# A helical minibinder against a bacterial sugar phosphatase

Our target is bacterial D,D-heptose 1,7-bisphosphate phosphatase: MVLGDGVGRRAVFVDRDGTINVEKDYLYRIEDFEFIPGAPEAIRLLNEAGFLVVVVTNQSGVARGYYTEEDVESLHRHIDAELAKTGARVDAWRYCPHHPAGRGSYSLPCRCRKPLPGMLLDAARRHTIDLAASVMIGDKLADVEAGIAAGCRTILVRSGYGAAEEARVSPGTTVCDDLLAAVLSLVGQRDEV

Our starting design is a minibinder of 63 residues: MDEFKRGMVKLYAEMEKNGAEELAYQLMPLIKRVFDEDLSEEEIEEMKRKVEKLREEFEKLIQ

Folding the sequences together gives this model.
């Protein structure tokens, strides 16, 4: 990987629940997983455009004892397999298993739970990502704020919780109907009037 | 309230950008409480006072 003038690679950071998959409240079982329409195509288009695709997801169900880190990782392996059927791939998975109300060590302070930018910053260090040339896409205020805090451009999607969150994000935040619409605007570099 | 939430995260990002690690560490749990808990009006005002004190300390540090 070659980095010109200290500029890293471009990435798209993508929330999981409500952005890639239908929101199912503490989703962990493979049989409950359902893509939001167009999400695999969106990811494939990002791959083809040369973006690193990094999923960043808060998984407080781990801290709450509803499921385990292995359950999260097993679901992510399933998603990888499903995406591969359409030629799409996620380049990195990041999740935060912590919550202040969690059990044991999962309640300890962390920098990774959105709206803190830790998952984005850690991915940028690990993969030499140019955050200023990168985008965060998600369906909640916490997603948008994590992206801003990391120095990314941000897009709110109306899928999942996003329609309800639209009034809560900063005026002028780019809003799209779903991940596919957001990605088409990025890879086409077209006006989205 | 949403403006307060956004302001806290902006302050945190500025602290990290300027290497103000101790102040960022102190702000981190306040952000988590405000985003993750249903705080009373009194608790919110207490959080605002704490955040303003950290902002003032940060501004002195980067002068």
């Amino acid at each position: 990987m070659v980095l010109g003038d200290g500029v890293g690679r471009r990435a798209v950071f993508v929330d999981r629940d409500g952005t890639i998959n239908v929101e199912k409240d503490y989703l962990y079982r493979i049989e409950d997983f359902e893509f939001i329409p167009g999400a695999p195509e969106a990811i494939r288009l990002l791959n083809e455009a040369g973006f690193l695709v990094v999923v960043v997801t808060n998984q407080s169900g781990v801290a709450r004892g509803y499921y385990t880190e292995e359950d999260v990782e097993s679901l992510h392996r399933h998603i990888d397999a499903e995406l591969a059927k359409t030629g799409a791939r996620v380049d990195a998975w990041r999740y935060c298993p912590h919550h202040p109300a969690g059990r044991g060590s999962y309640s300890l302070p962390c920098r990774c739970r959105k709206p803190l930018p830790g998952m984005l910053l850690d991915a940028a260090r690990r993969h030499t990502i140019d955050l200023a040339a990168s985008v965060m896409i998600g369906d909640k205020l916490a997603d948008v704020e994590a992206g801003i805090a990391a120095g990314c451009r941000t897009i709110l999607v109306r899928s999942g919780y996003g329609a309800a969150e639209e009034a809560r994000v900063s005026p002028g935040t780019t809003v799209c109907d779903d991940l596919l619409a957001a990605v088409l605007s990025l890879v086409g570099q077209r006006d989205e009037v | 309230m949403d403006e307060f939430k956004r302001g806290m995260v902006k302050l945190y990002a500025e602290m990290e950008k300027n290497g103000a690690e101790e102040l960022a560490y102190q702000l981190m749990p306040l952000i988590k409480r405000v985003f993750d808990e249903d705080l009373s009006e009194e608790e919110i005002e207490e959080m605002k006072r704490k955040v303003e004190k950290l902002r003032e300390e940060f501004e002195k540090l980067i002068q």

Let's begin with the site. The target offers a nonpolar patch made of Pro115, Leu116, Pro117, Leu141 and Ala142, with Glu145 and Arg168 nearby. Adjoining loops bring in His99, Pro100 and the stretch from Pro109 to Arg113. The binder meets this surface with its first and second helices.

Every structure and binding effect we discuss is computed, and none is measured. We compare each mutant with the template, the best design so far, which at first is the starting design.

## Across the two helices

The first mutant has phenylalanine in place of Tyr12 and tyrosine in place of Glu16, and it ranks lower. In the template, these first-helix residues touch the target's Leu116 and Pro117 and form a salt bridge with its Arg111, respectively. Losing a hydroxyl or a charge could matter, but the mutant cannot be placed reliably on the target. Whenever that happens, we have no new contacts to read and can only infer from the old ones.

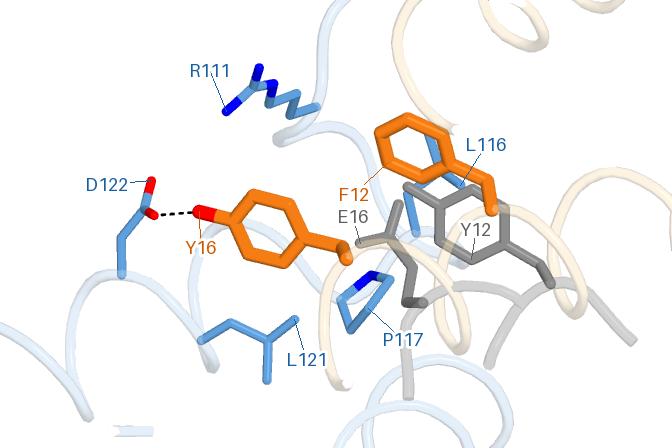
Phenylalanine in place of Tyr12 and tyrosine in place of Glu16, with old side chains gray, new ones orange, and target residues including Arg111, Leu116 and Pro117 blue. Throughout, dashed lines are the polar contacts of just the one model drawn; the discussion ignores those that don't recur across predictions.

With asparagine in place of Arg6 and leucine in place of Ile31, the design ranks lower. Arg6 lies along the target's Leu141, Glu145 and Ser170 and hydrogen-bonds to its Arg168 backbone, while Ile31 covers target Pro115 and Leu116. Asparagine may be too short, but the pose is uncertain and either substitution could be responsible.

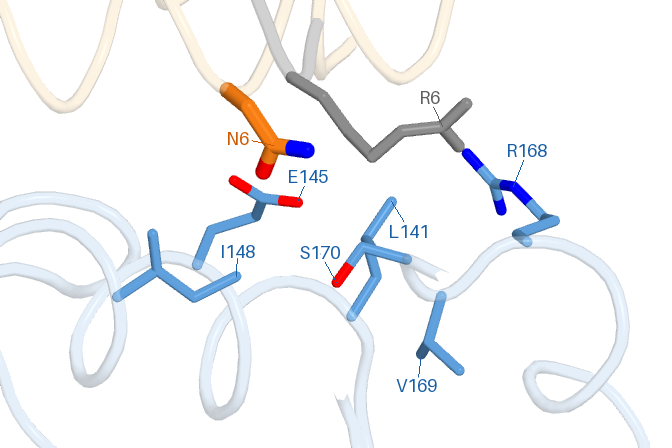
Asparagine in place of Arg6, near target Leu141, Glu145 and Arg168.

Tyrosine in place of Asp36 ranks lower. At the end of the second helix, Asp36 touches the target's His99 and pairs with its Arg113. No dependable pose emerges, though a neutral ring cannot preserve that salt bridge.

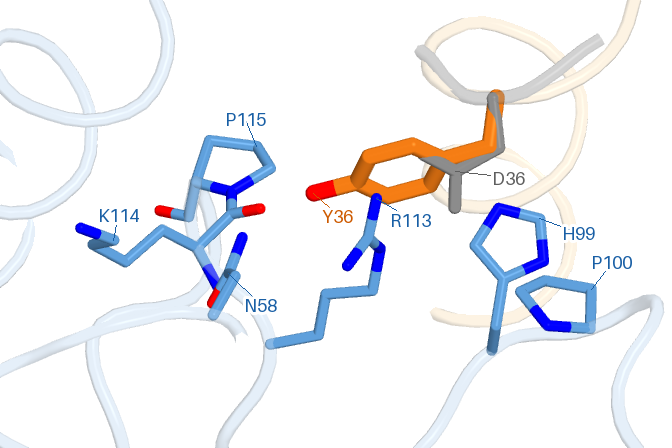
Tyrosine in place of Asp36, overlaid on the template's pose beside target His99 and Arg113.

Next come valine in place of Met28 and histidine in place of Phe35, which together rank lower. On the second helix, Met28 reaches target Arg111 and Leu116, and Phe35 rests against target Pro115, Leu141 and Ala142. A shorter chain and a more polar ring might each cover less nonpolar surface, although the new contacts are unknown.

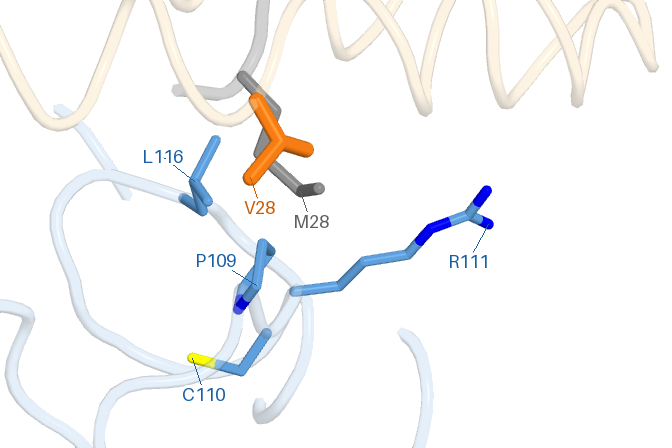
Valine in place of Met28, near target Arg111 and Leu116.

## The first helix beside Leu141 and Glu145 of the target

Aspartate in place of Lys5 ranks lower. Lys5 sits close to the target's Arg168, so we might expect an acid to turn repulsion into attraction. But lysine also leans on target Leu141, which the short aspartate may miss. Without a reliable pose, the result remains unexplained.

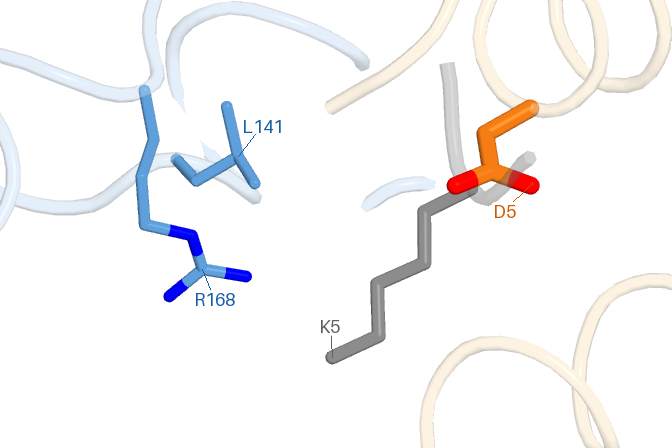
Aspartate in place of Lys5, with target Leu141 and Arg168.

Put tryptophan in place of Val9, and the mutant ranks lower. The small valine fits against the target's Pro115 and Glu145. There may be no room for an indole ring, though we have no trustworthy placement to confirm it.

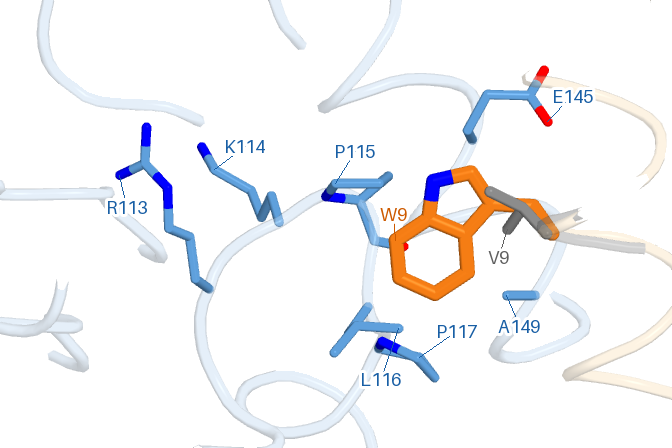
Tryptophan in place of Val9, superimposed on the template's pose near target Pro115 and Glu145.

## The patch around the target's Pro115

A mutant combining arginine in place of Val9 with methionine in place of Phe35 ranks lower. Both original residues touch target Pro115. One substitution adds bulk and charge, and the other trades a rigid ring for a flexible chain. The pose is unresolved, and we cannot separate their effects.

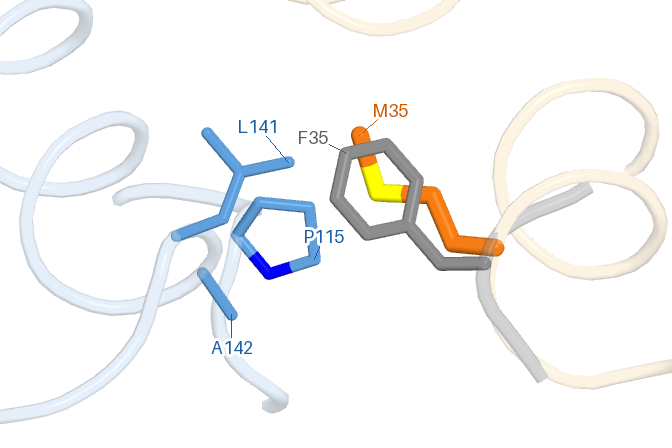
Methionine in place of Phe35, overlaid on the template's pose with target Pro115, Leu141 and Ala142.

On its own, valine in place of Phe35 ranks lower. Its contacts are uncertain, but valine probably cannot span target Pro115, Leu141 and Ala142 as the ring does. Being nonpolar seems insufficient here.

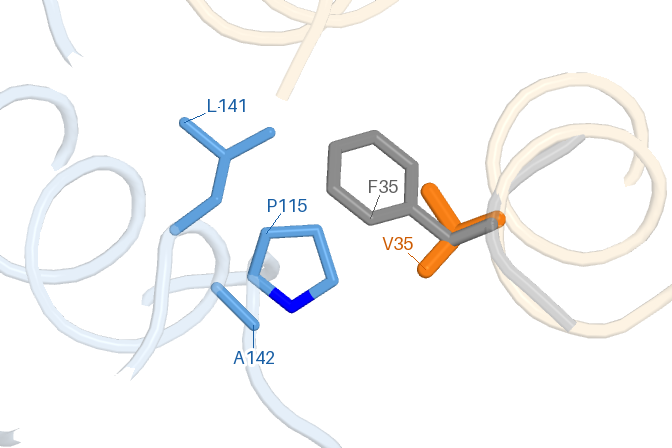
Valine in place of Phe35, set on the template's pose beside target Pro115, Leu141 and Ala142.

The design also ranks lower with threonine in place of Ile31. Isoleucine lies against the target's Pro115 and Leu116. Threonine keeps the branching but is smaller and carries a hydroxyl, plausibly a poor match for those nonpolar neighbours. Where this mutant sits is unclear.

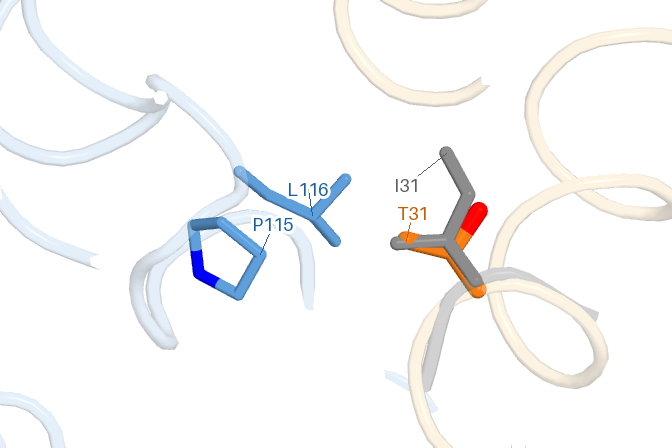
Threonine in place of Ile31, near target Pro115 and Leu116.

Arginine in place of Phe35 ranks lower. It has the length that valine lacks, but would bring a charge to the target's Pro115, Leu141 and Ala142. Burying that charge may be costly, though no firm pose supports the idea.

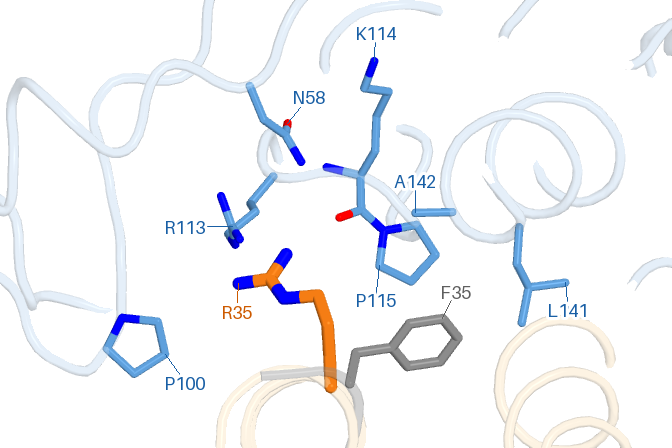
Arginine in place of Phe35, superimposed on the template's pose among target Arg113, Pro115, Leu141 and Ala142.

## The target's Arg168 and Arg111

Now take glutamate in place of Asp2, which ranks lower. Near the start of the first helix, Asp2 forms a salt bridge with target Arg168. The charge is preserved, so reach may matter, but the mutant's uncertain placement leaves that open.

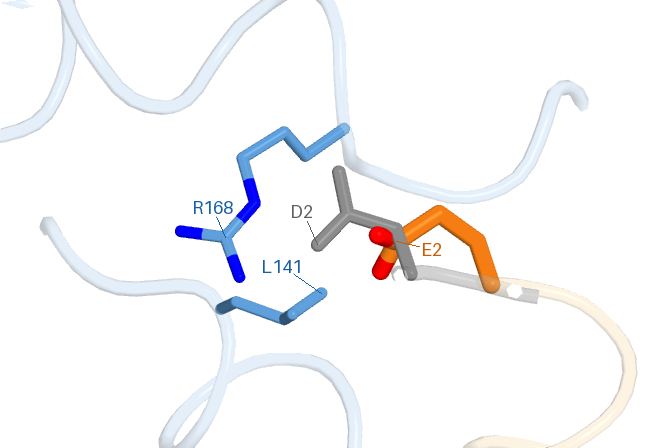
Glutamate in place of Asp2, with target Leu141 and Arg168.

Pairing glutamate in place of Asp2 with lysine in place of Arg6 gives a mutant that ranks lower. Both original residues engage target Arg168, and the new contacts cannot be established. Since the glutamate alone already ranks lower, we learn little about the lysine.

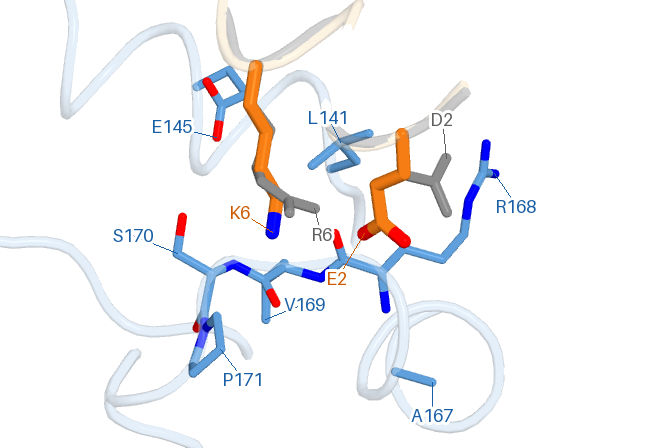
Lysine in place of Arg6 and glutamate in place of Asp2, overlaid on the template's pose near target Glu145 and Arg168.

With valine in place of Glu16, the mutant ranks lower. Valine cannot form the salt bridge to target Arg111, and it suits helices less well. The pose is in doubt, but a lost charge pair would also fit the earlier mutant with tyrosine here.

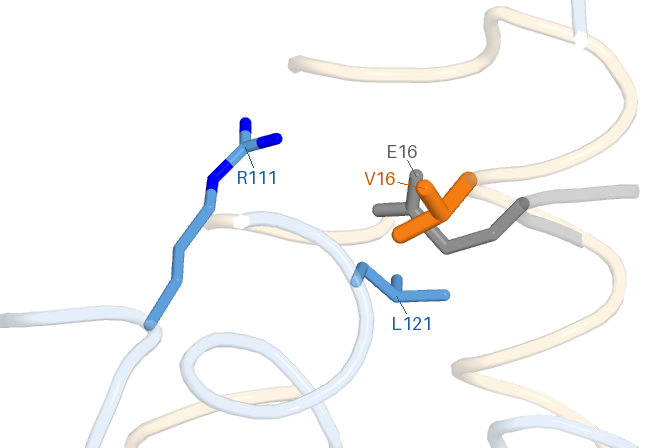
Valine in place of Glu16, near target Arg111 and Leu121.

Aspartate in place of Lys5, together with lysine in place of Arg6, ranks lower. Both original side chains touch target Leu141, and their replacements cannot be located reliably. The aspartate ranks lower by itself, so we cannot blame the lysine. The starting design remains our template.

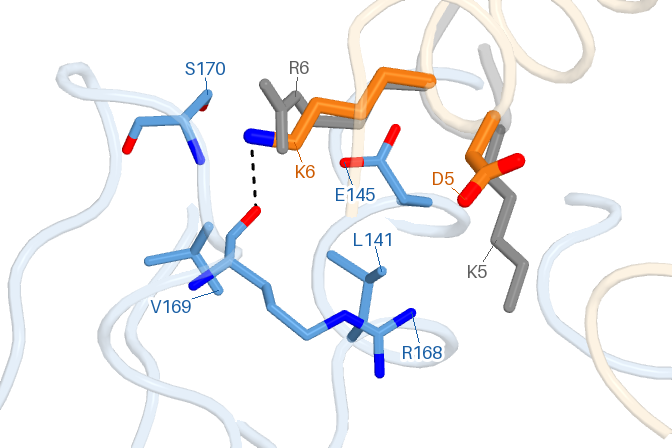
Lysine in place of Arg6 and aspartate in place of Lys5, beside target Leu141, Glu145 and Arg168.

## From the target's loops to its Ala142

Leucine in place of Lys32 ranks far higher and becomes the template. On the second helix, the lysine touches target Pro100 and Cys110 and hydrogen-bonds to the Cys110 backbone. Leucine gives these up and settles against target Arg113 and Leu116, while the binder's Met28 gains contact with target Pro109. Nonpolar packing appears to be worth more here than the hydrogen bond. Removing a positive charge near the target's arginines may help too.

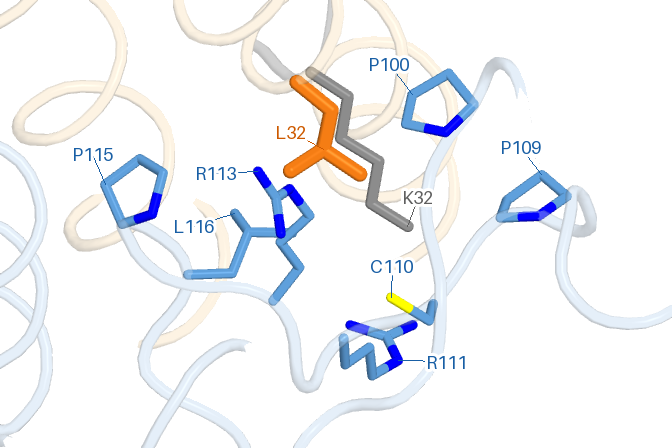
Leucine in place of Lys32, with target Pro100, Cys110, Arg113 and Leu116.

On this template, glutamine in place of Phe35 ranks far lower. Glutamine still touches target Pro115 and adds a hydrogen bond to the backbone of target Lys114, but loses Leu141 and Ala142. The binder's Arg6 also loses target Leu141 and Val169, while its Asp36 gains target Pro100. The new interactions apparently cannot repay the lost packing, so Phe35 stays.

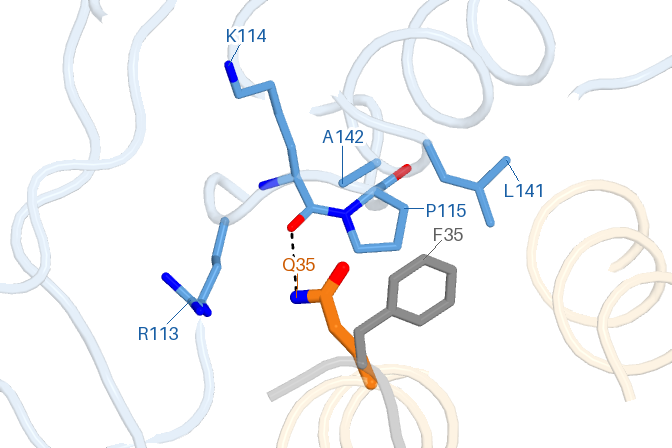
Glutamine in place of Phe35, near target Lys114, Pro115, Leu141 and Ala142.

With lysine in place of Arg6 and tryptophan in place of Phe35, the mutant ranks higher, and both substitutions are kept. Tryptophan retains target Pro115, Leu141 and Ala142 and extends to Glu145. Lysine preserves the contacts with target Leu141 and Glu145 and the hydrogen bond to the Arg168 backbone, but loses Val169 and Ser170. Elsewhere, the binder's Pro29 and Leu32 gain target Pro109, and its Asp36 gains target Pro100. The broader ring is a plausible reason for the rise, but neither substitution is tested alone, so the credit belongs to the pair.

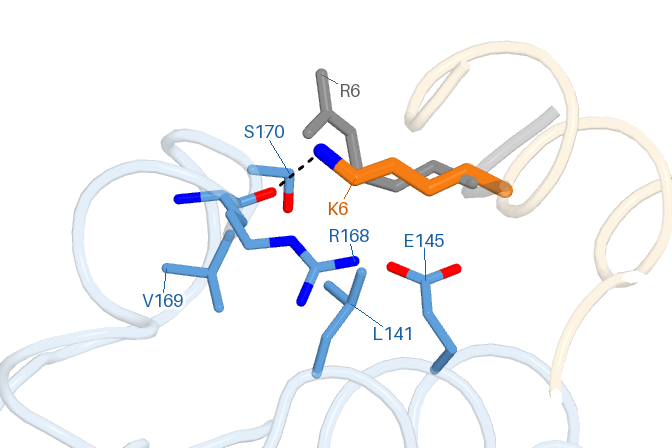
Lysine in place of Arg6, with target Leu141, Glu145, Arg168, Val169 and Ser170.

## The whole interface

The best design carries Lys6, Leu32 and Trp35, ranks far higher than the start, and has a confidently predicted interface: MDEFKKGMVKLYAEMEKNGAEELAYQLMPLILRVWDEDLSEEEIEEMKRKVEKLREEFEKLIQ

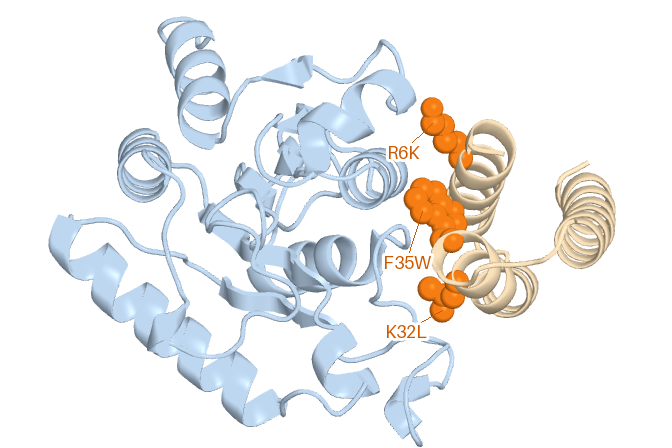
The whole final complex, with the target pale blue, the binder pale orange, and side chains that differ from the start as orange spheres.

So what does this target want from a binder? The predictions favor a nonpolar face on the second helix, most clearly leucine at position 32 against the target's Arg113 and Leu116. They also favor isoleucine at 31 and a large, hydrophobic aromatic ring at 35. On the first helix, they favor a compact side chain at 9 and accommodate a long, positive one at 6 that reaches the target's backbone.

Around that core, they favor keeping the binder's Asp2, Glu16 and Asp36 opposite the target's Arg168, Arg111 and Arg113, respectively. They argue against disturbing those pairs, and against aspartate at 5, bulk at 9 and threonine at 31, although these cautions rest on mutants with uncertain poses. The best-supported caution is at binder position 35, where the predictions disfavor giving up the ring for a small, polar or charged side chain.